# Nanobody variants against an HPt domain-containing protein

The target is an HPt domain-containing protein from Bacillariophyta.

Target sequence: MTSAPSSEFSHVIDYTEAMEQCGDDEEFLRELLSDLRGEVDAQIVKIDEVLKEPVNDQSFLLIMRASHVIKGASSNLMCQQLREGATNLEHAAAGANEIPTEDQASLDAAMEKVREKHVELMKGVESYHAFLKSVHI

Starting nanobody, numbered sequentially along the chain: ELQLVESGGGLVQAGGSLTVSCAASGFSISNRVMGWSRQAPGKERELVAAIDKDGGTEYADTVKGRFTISRDNAKNTLYLQMNSLKPEDTAMYYCAKKSLILPGGFAYWGQGTQVTVSG

Co-folded model of the target and the binder:
Amino acid sequence: MTSAPSSEFSHVIDYTEAMEQCGDDEEFLRELLSDLRGEVDAQIVKIDEVLKEPVNDQSFLLIMRASHVIKGASSNLMCQQLREGATNLEHAAAGANEIPTEDQASLDAAMEKVREKHVELMKGVESYHAFLKSVHI
Amino acid sequence: ELQLVESGGGLVQAGGSLTVSCAASGFSISNRVMGWSRQAPGKERELVAAIDKDGGTEYADTVKGRFTISRDNAKNTLYLQMNSLKPEDTAMYYCAKKSLILPGGFAYWGQGTQVTVSG
């Protein structure tokens, strides 16, 4: 049975609220946090696959959809850093998705913003993994 | 530590059989909906078999009649018996647990086990 995480992770997750939402059932919360890790990791693979290829007419839609999944899942567990990073990437991808595919200069500029938000989201993913390690998940 | 660890993959000839296993720790599989998914190169992950809390099973059409999902609650281990294997069954096979975070979805905690069907 693990104790509550140190305050250094307060920006990663509101652990007290997450425990309350789980009826103070720590084993249930641990399973939910493991499920979130698996889903986040899978969606990041999808985003990374898109980002390593030249932009096409599906690129921003795919990133937007993957980010939306991360946003929804992290919100359910009070994981605000992941939620904020995913929201920002989703918004950048949604804006980029409105650019005509033949306008390469605008697409390249939009992709740069998407890459910036992806870096921010990856920092959140790293922090989430560190949090999980700190509570032995 | 909460884990799902897949094993038992390998190289097998077309028409052959193979069983893959998923050892669970940190929770009991007996009160969960469990399943097996596979992912071939360049394709999306596909749920191929599921087993509910009461032992009811469901299979993808592409494997029905050839694959059997089962579990041993005492060993906390899930199995997929694959018979009449085809090259199209070549994929990484993942143990799936019904997600508590995504309604209607499955969670994947393991690295998978590779099944390669030659012939």

All structures here are computed, and every statement about binding is a prediction from the modeled interface, not a measurement.

## I101V

I101V, in the binder's CDR3, ranks worse than the starting sequence, which remains the parent. Ile101 lies against Asp35, Ala73 and Leu77 on the target's helices. Valine keeps the branched, hydrophobic shape but is one carbon shorter, so it may fill this space less well. The variant cannot be placed reliably enough to check.

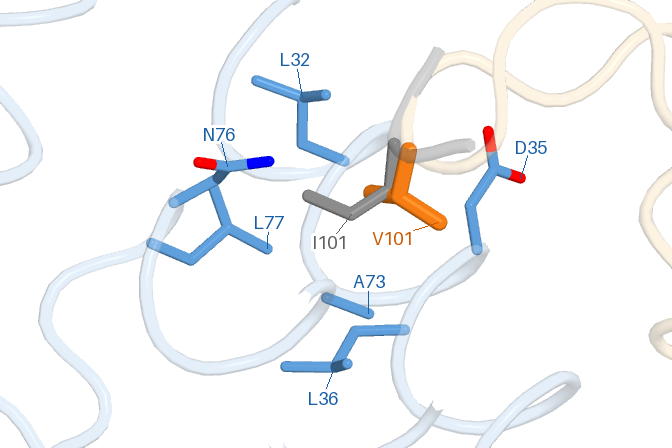
I101V near target Asp35, Ala73 and Leu77, with the old side chain gray, the new one orange and target residues blue. Throughout, dashed lines are the polar contacts of just the one model drawn; the text follows the consensus of the predictions, so the two can differ.

## S99R+Y108Q

With S99R+Y108Q in CDR3, predicted affinity falls sharply. In the parent sequence, binder Ser99 only grazes target Asp35, and binder Tyr108 just reaches target Gly38. Such light contacts do not explain the loss, and the design has no dependable binding geometry. Either mutation could be responsible.

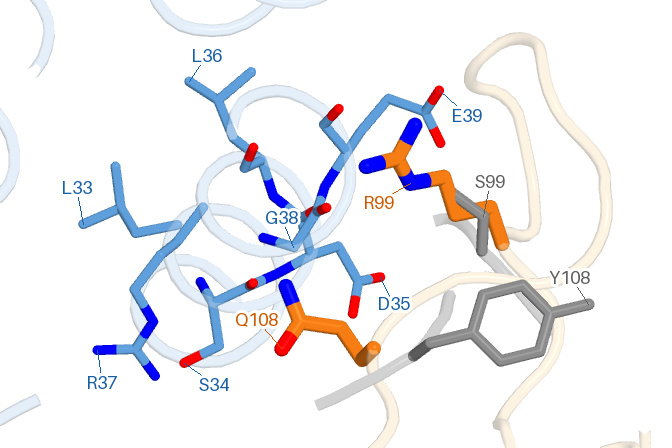
S99R+Y108Q laid onto the parent's pose, beside target residues Leu33 to Glu39.

## A107H

The CDR3 mutation A107H ranks far worse. Binder Ala107 rests its methyl group against target Asp35. An imidazole ring needs much more room and may crowd the loop against the helix, although no trustworthy model of this complex emerges.

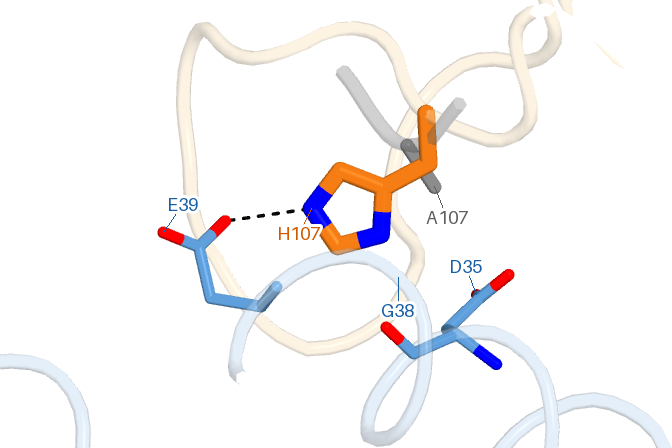
A107H with target Asp35, Gly38 and Glu39.

## G105T+F106Y

Predicted affinity rises with G105T+F106Y, and this design becomes the parent sequence. Neither CDR3 position holds a steady contact with the target before or after, but nearby binder Leu102 gains one with target Ala73. The effect may therefore run through loop shape, since threonine restricts a backbone that glycine leaves flexible and tyrosine adds a hydroxyl. Their contributions cannot be separated.

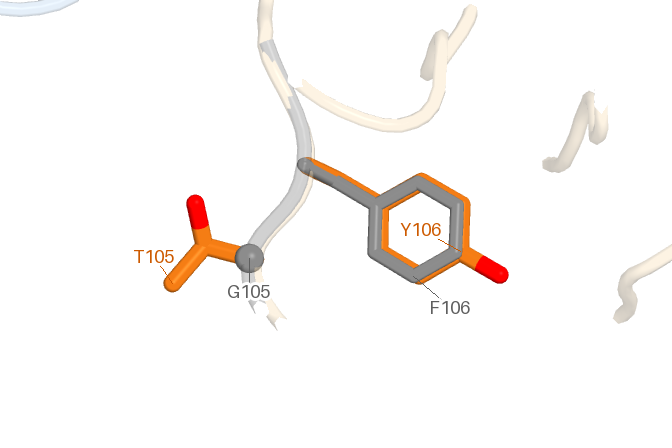
G105T+F106Y, with no target residue close enough to draw.

## L100H+Y108T

Combining L100H+Y108T in CDR3 gives a design that ranks far worse than the new parent sequence. Binder Leu100 nestles against target Phe28, Glu31 and Leu32 and makes a backbone hydrogen bond to Asp35. Polar histidine plausibly suits this largely greasy patch poorly. However, the binder also loses Tyr108, which skims target Gly38, and the variant's position is too uncertain to tell the effects apart.

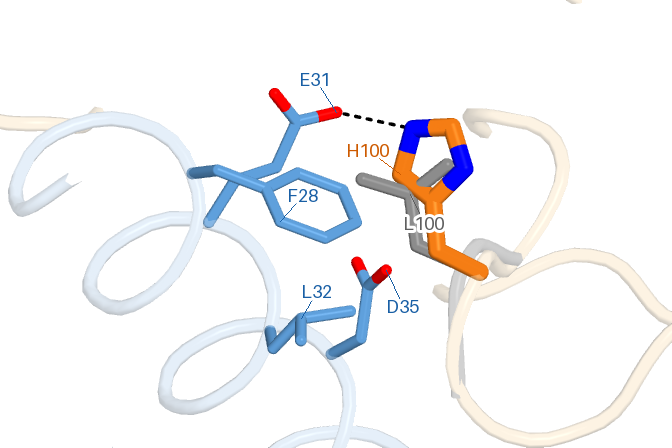
L100H with target Phe28, Glu31, Leu32 and Asp35.

## L102F

Predicted affinity falls when CDR3 carries L102F. The phenylalanine keeps leucine's contacts with target Glu39 and Ala73 and reaches Val69 too. Next door, binder Ile101 loses a backbone hydrogen bond that it makes to target Asn76 in the parent sequence. The ring may shift the loop at a cost that its extra contact does not repay.

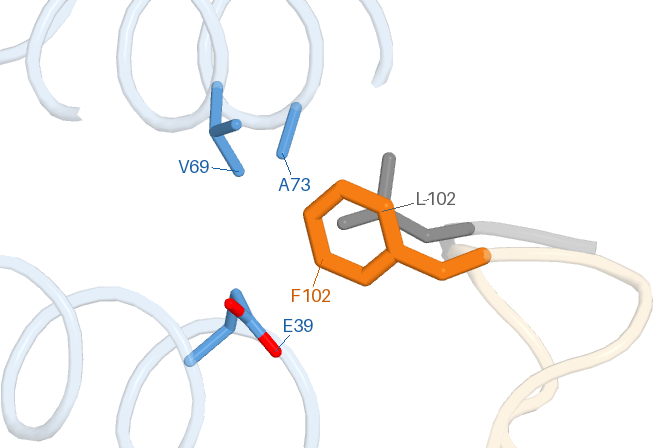
L102F with target Glu39, Val69 and Ala73.

## K98F+L100F

K98F+L100F puts two aromatic rings into CDR3 and ranks far worse, with no convincing bound arrangement. Binder Lys98 only brushes target Asp35 in the parent sequence, whereas Leu100 sits against target Phe28, Glu31 and Leu32. Phenylalanine is also hydrophobic, so shape may matter at position 100, though the ring at 98 could equally be the problem.

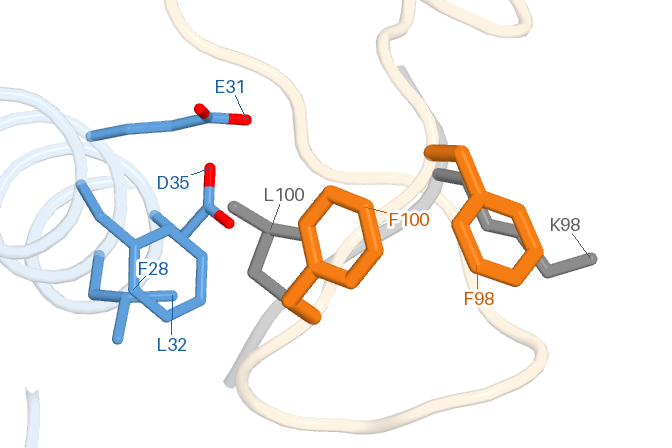
K98F+L100F with target Phe28, Glu31, Leu32 and Asp35.

## G56S

G56S leaves predicted affinity essentially unchanged and is not carried forward. Neither glycine nor serine at this CDR2 position engages the target consistently, which fits the neutral result.

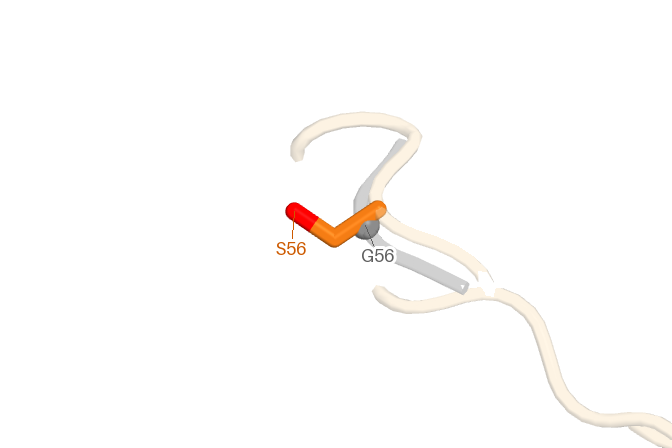
G56S, with no target residue within drawing range.

## Y108E

On its own, Y108E in CDR3 makes predicted affinity fall steeply, and the complex can no longer be modeled with confidence. The tyrosine's marginal contact with target Gly38 hardly accounts for this. Its ring may support the loop, or the new carboxylate may be repelled by the acidic target helix. A supporting role would also fit the earlier designs with glutamine or threonine here.

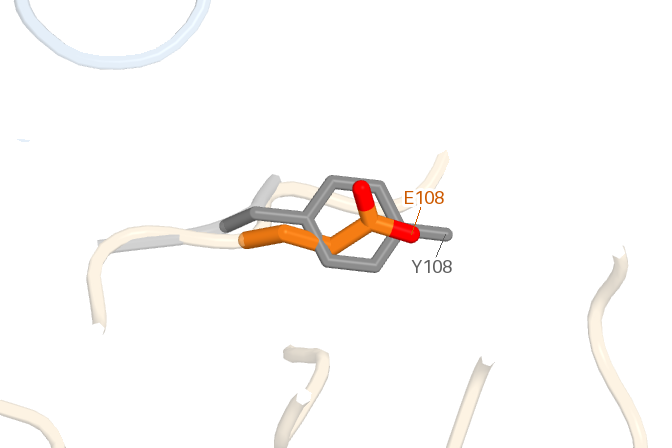
Y108E laid onto the parent's pose, with no target residue near enough to show.

## I101H

The design carrying I101H ranks far worse. In the parent sequence, this CDR3 isoleucine contacts target Leu32, Asp35, Ala73, Asn76 and Leu77, besides its backbone hydrogen bond to Asn76. The histidine variant has no reliable placement. Together with the valine result, this suggests a pocket that prefers an aliphatic side chain large enough to fill it.

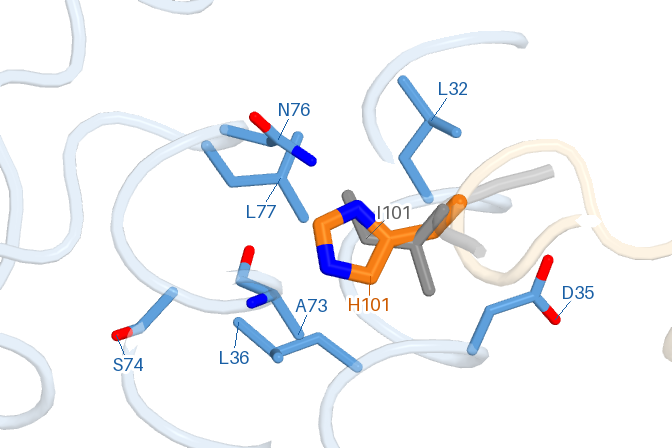
I101H among target Leu32, Asp35, Ala73, Asn76 and Leu77.

## R32F

R32F, in CDR1, brings a large fall in predicted affinity. Binder Arg32 forms a salt bridge with target Glu31, which uncharged phenylalanine cannot replace. Losing that pairing is the likely cause, although the model does not settle where the variant sits.

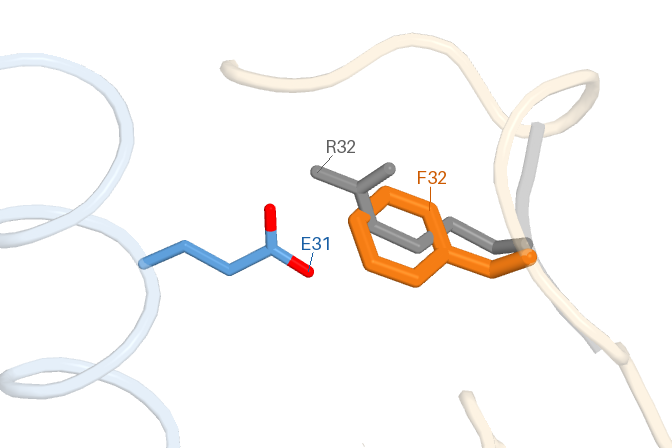
R32F laid onto the parent's pose, with target Glu31.

## L102R

L102R ranks better and joins the parent sequence. Leucine at this CDR3 position touches target Glu39 and Ala73 but offers nothing to the glutamate's charge. Arginine lies along Glu39 and Val69 and forms a salt bridge with Glu39. Binder Ile101 loses its backbone hydrogen bond to target Asn76, as it does with L102F, but here the charge pairing appears to outweigh any cost.

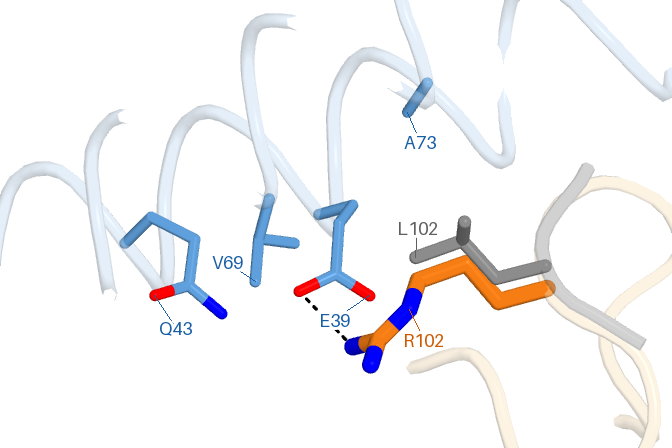
L102R with target Glu39, Gln43, Val69 and Ala73.

## R102H

Changing the same position again with R102H, predicted affinity falls a long way. Histidine hydrogen-bonds to target Glu39 but gives up the salt bridge and arginine's close fit against Glu39 and Val69. Binder Ile101 also loses contact with target Ala73. Being shorter and mostly neutral, histidine probably lacks the reach and charge that suit this site.

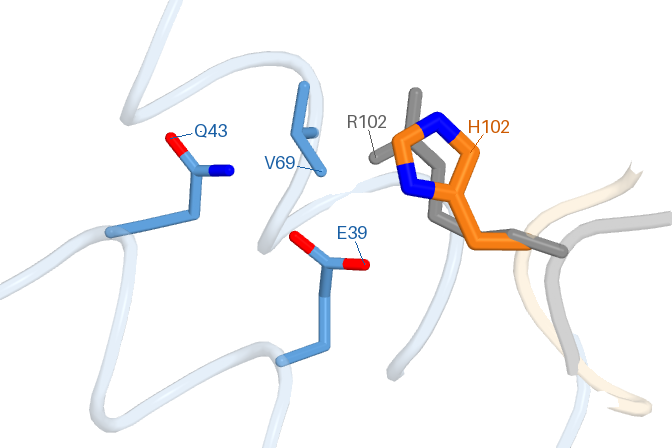
R102H with target Glu39, Gln43 and Val69.

## L100Y+Y108L

The CDR3 pair L100Y+Y108L ranks far worse and yields no well-defined complex. Tyrosine may be too bulky where binder Leu100 meets target Phe28, Glu31 and Leu32, while leucine at 108 removes the ring beside target Gly38. Every design that alters Leu100 carries a second mutation, so its importance remains an inference.

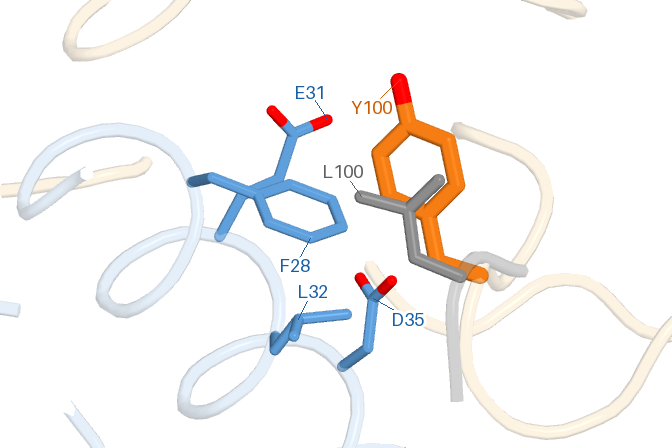
L100Y with target Phe28, Glu31, Leu32 and Asp35.

## K98E

With the CDR3 charge reversal K98E, predicted affinity rises, and the mutation is kept in the parent sequence. Lysine and glutamate alike make only glancing contact with target Asp35, so direct interactions do not explain the gain. Elsewhere, binder Phe27 in CDR1 now leans on target Glu31, hinting at a small rearrangement of the loops.

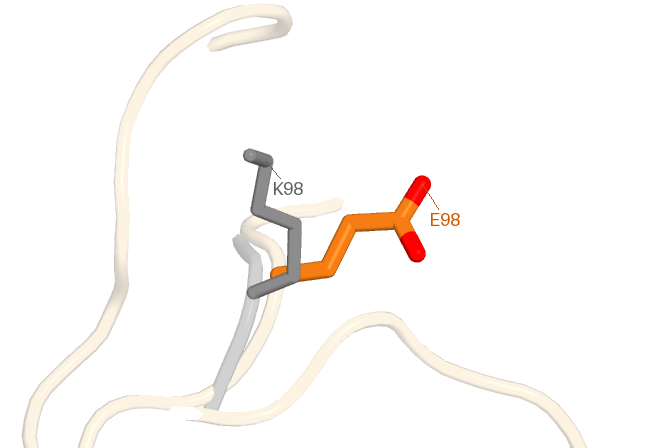
K98E, with no target residue close enough to appear.

## F27L+A107Y

F27L+A107Y, spanning CDR1 and CDR3, ranks far worse. Binder Leu27 only skims target Glu27 and Glu31, where phenylalanine rested against Glu31. Binder Tyr107 keeps alanine's contact with target Asp35, adds Gly38 and Glu39, and hydrogen-bonds to both the backbone and side chain of Glu39.

Meanwhile, binder Leu2 loses contact with target Arg30, and binder Ile101 with target Ala73 and Leu77. The tyrosine may lever the binder out of its seat, which would agree with A107H, but F27L could contribute too.

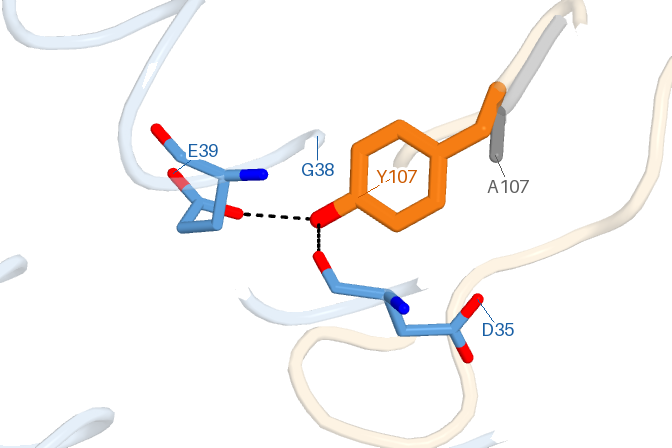
A107Y with target Asp35, Gly38 and Glu39, the parent binder laid onto the new pose.

## K98E+L102R+G105T+F106Y

The best design overall carries K98E+L102R+G105T+F106Y. It ranks far better than the starting nanobody, and its interface is predicted with moderate confidence.

Final sequence: ELQLVESGGGLVQAGGSLTVSCAASGFSISNRVMGWSRQAPGKERELVAAIDKDGGTEYADTVKGRFTISRDNAKNTLYLQMNSLKPEDTAMYYCAKESLIRPGTYAYWGQGTQVTVSG

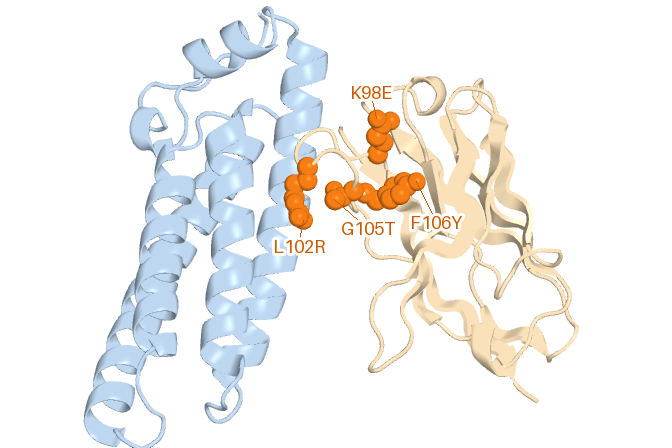
The whole final complex, with the target pale blue, the binder pale orange and side chains that differ from the start as orange spheres.

## What this target wants from a binder

The predictions favor positive charges placed to meet the target's acidic helix. Binder Arg32 pairs with target Glu31, binder Lys97 with Glu31 and Asp35, and binder Arg102 with Glu39. Placement seems to matter more than net charge, since glutamate is preferred to lysine at binder position 98.

Beside these salt bridges, the models favor aliphatic side chains: binder Leu100 against target Phe28 and Leu32, and binder Ile101 among target Leu32, Leu36, Ala73 and Leu77. The binder's Leu2, Phe27, small Ala107 and Trp109, which hydrogen-bonds to target Asp35, complete the interface. Binder Tyr108 and the Thr105 and Tyr106 pair are also favored, despite little or no direct contact.

The predictions argue against shortening Ile101 or making it polar, removing the charge at 32 or 102, replacing Tyr108, and putting rings at 107 or, less certainly, at 100. Added contacts from a larger side chain need to be weighed against what the rest of the interface loses.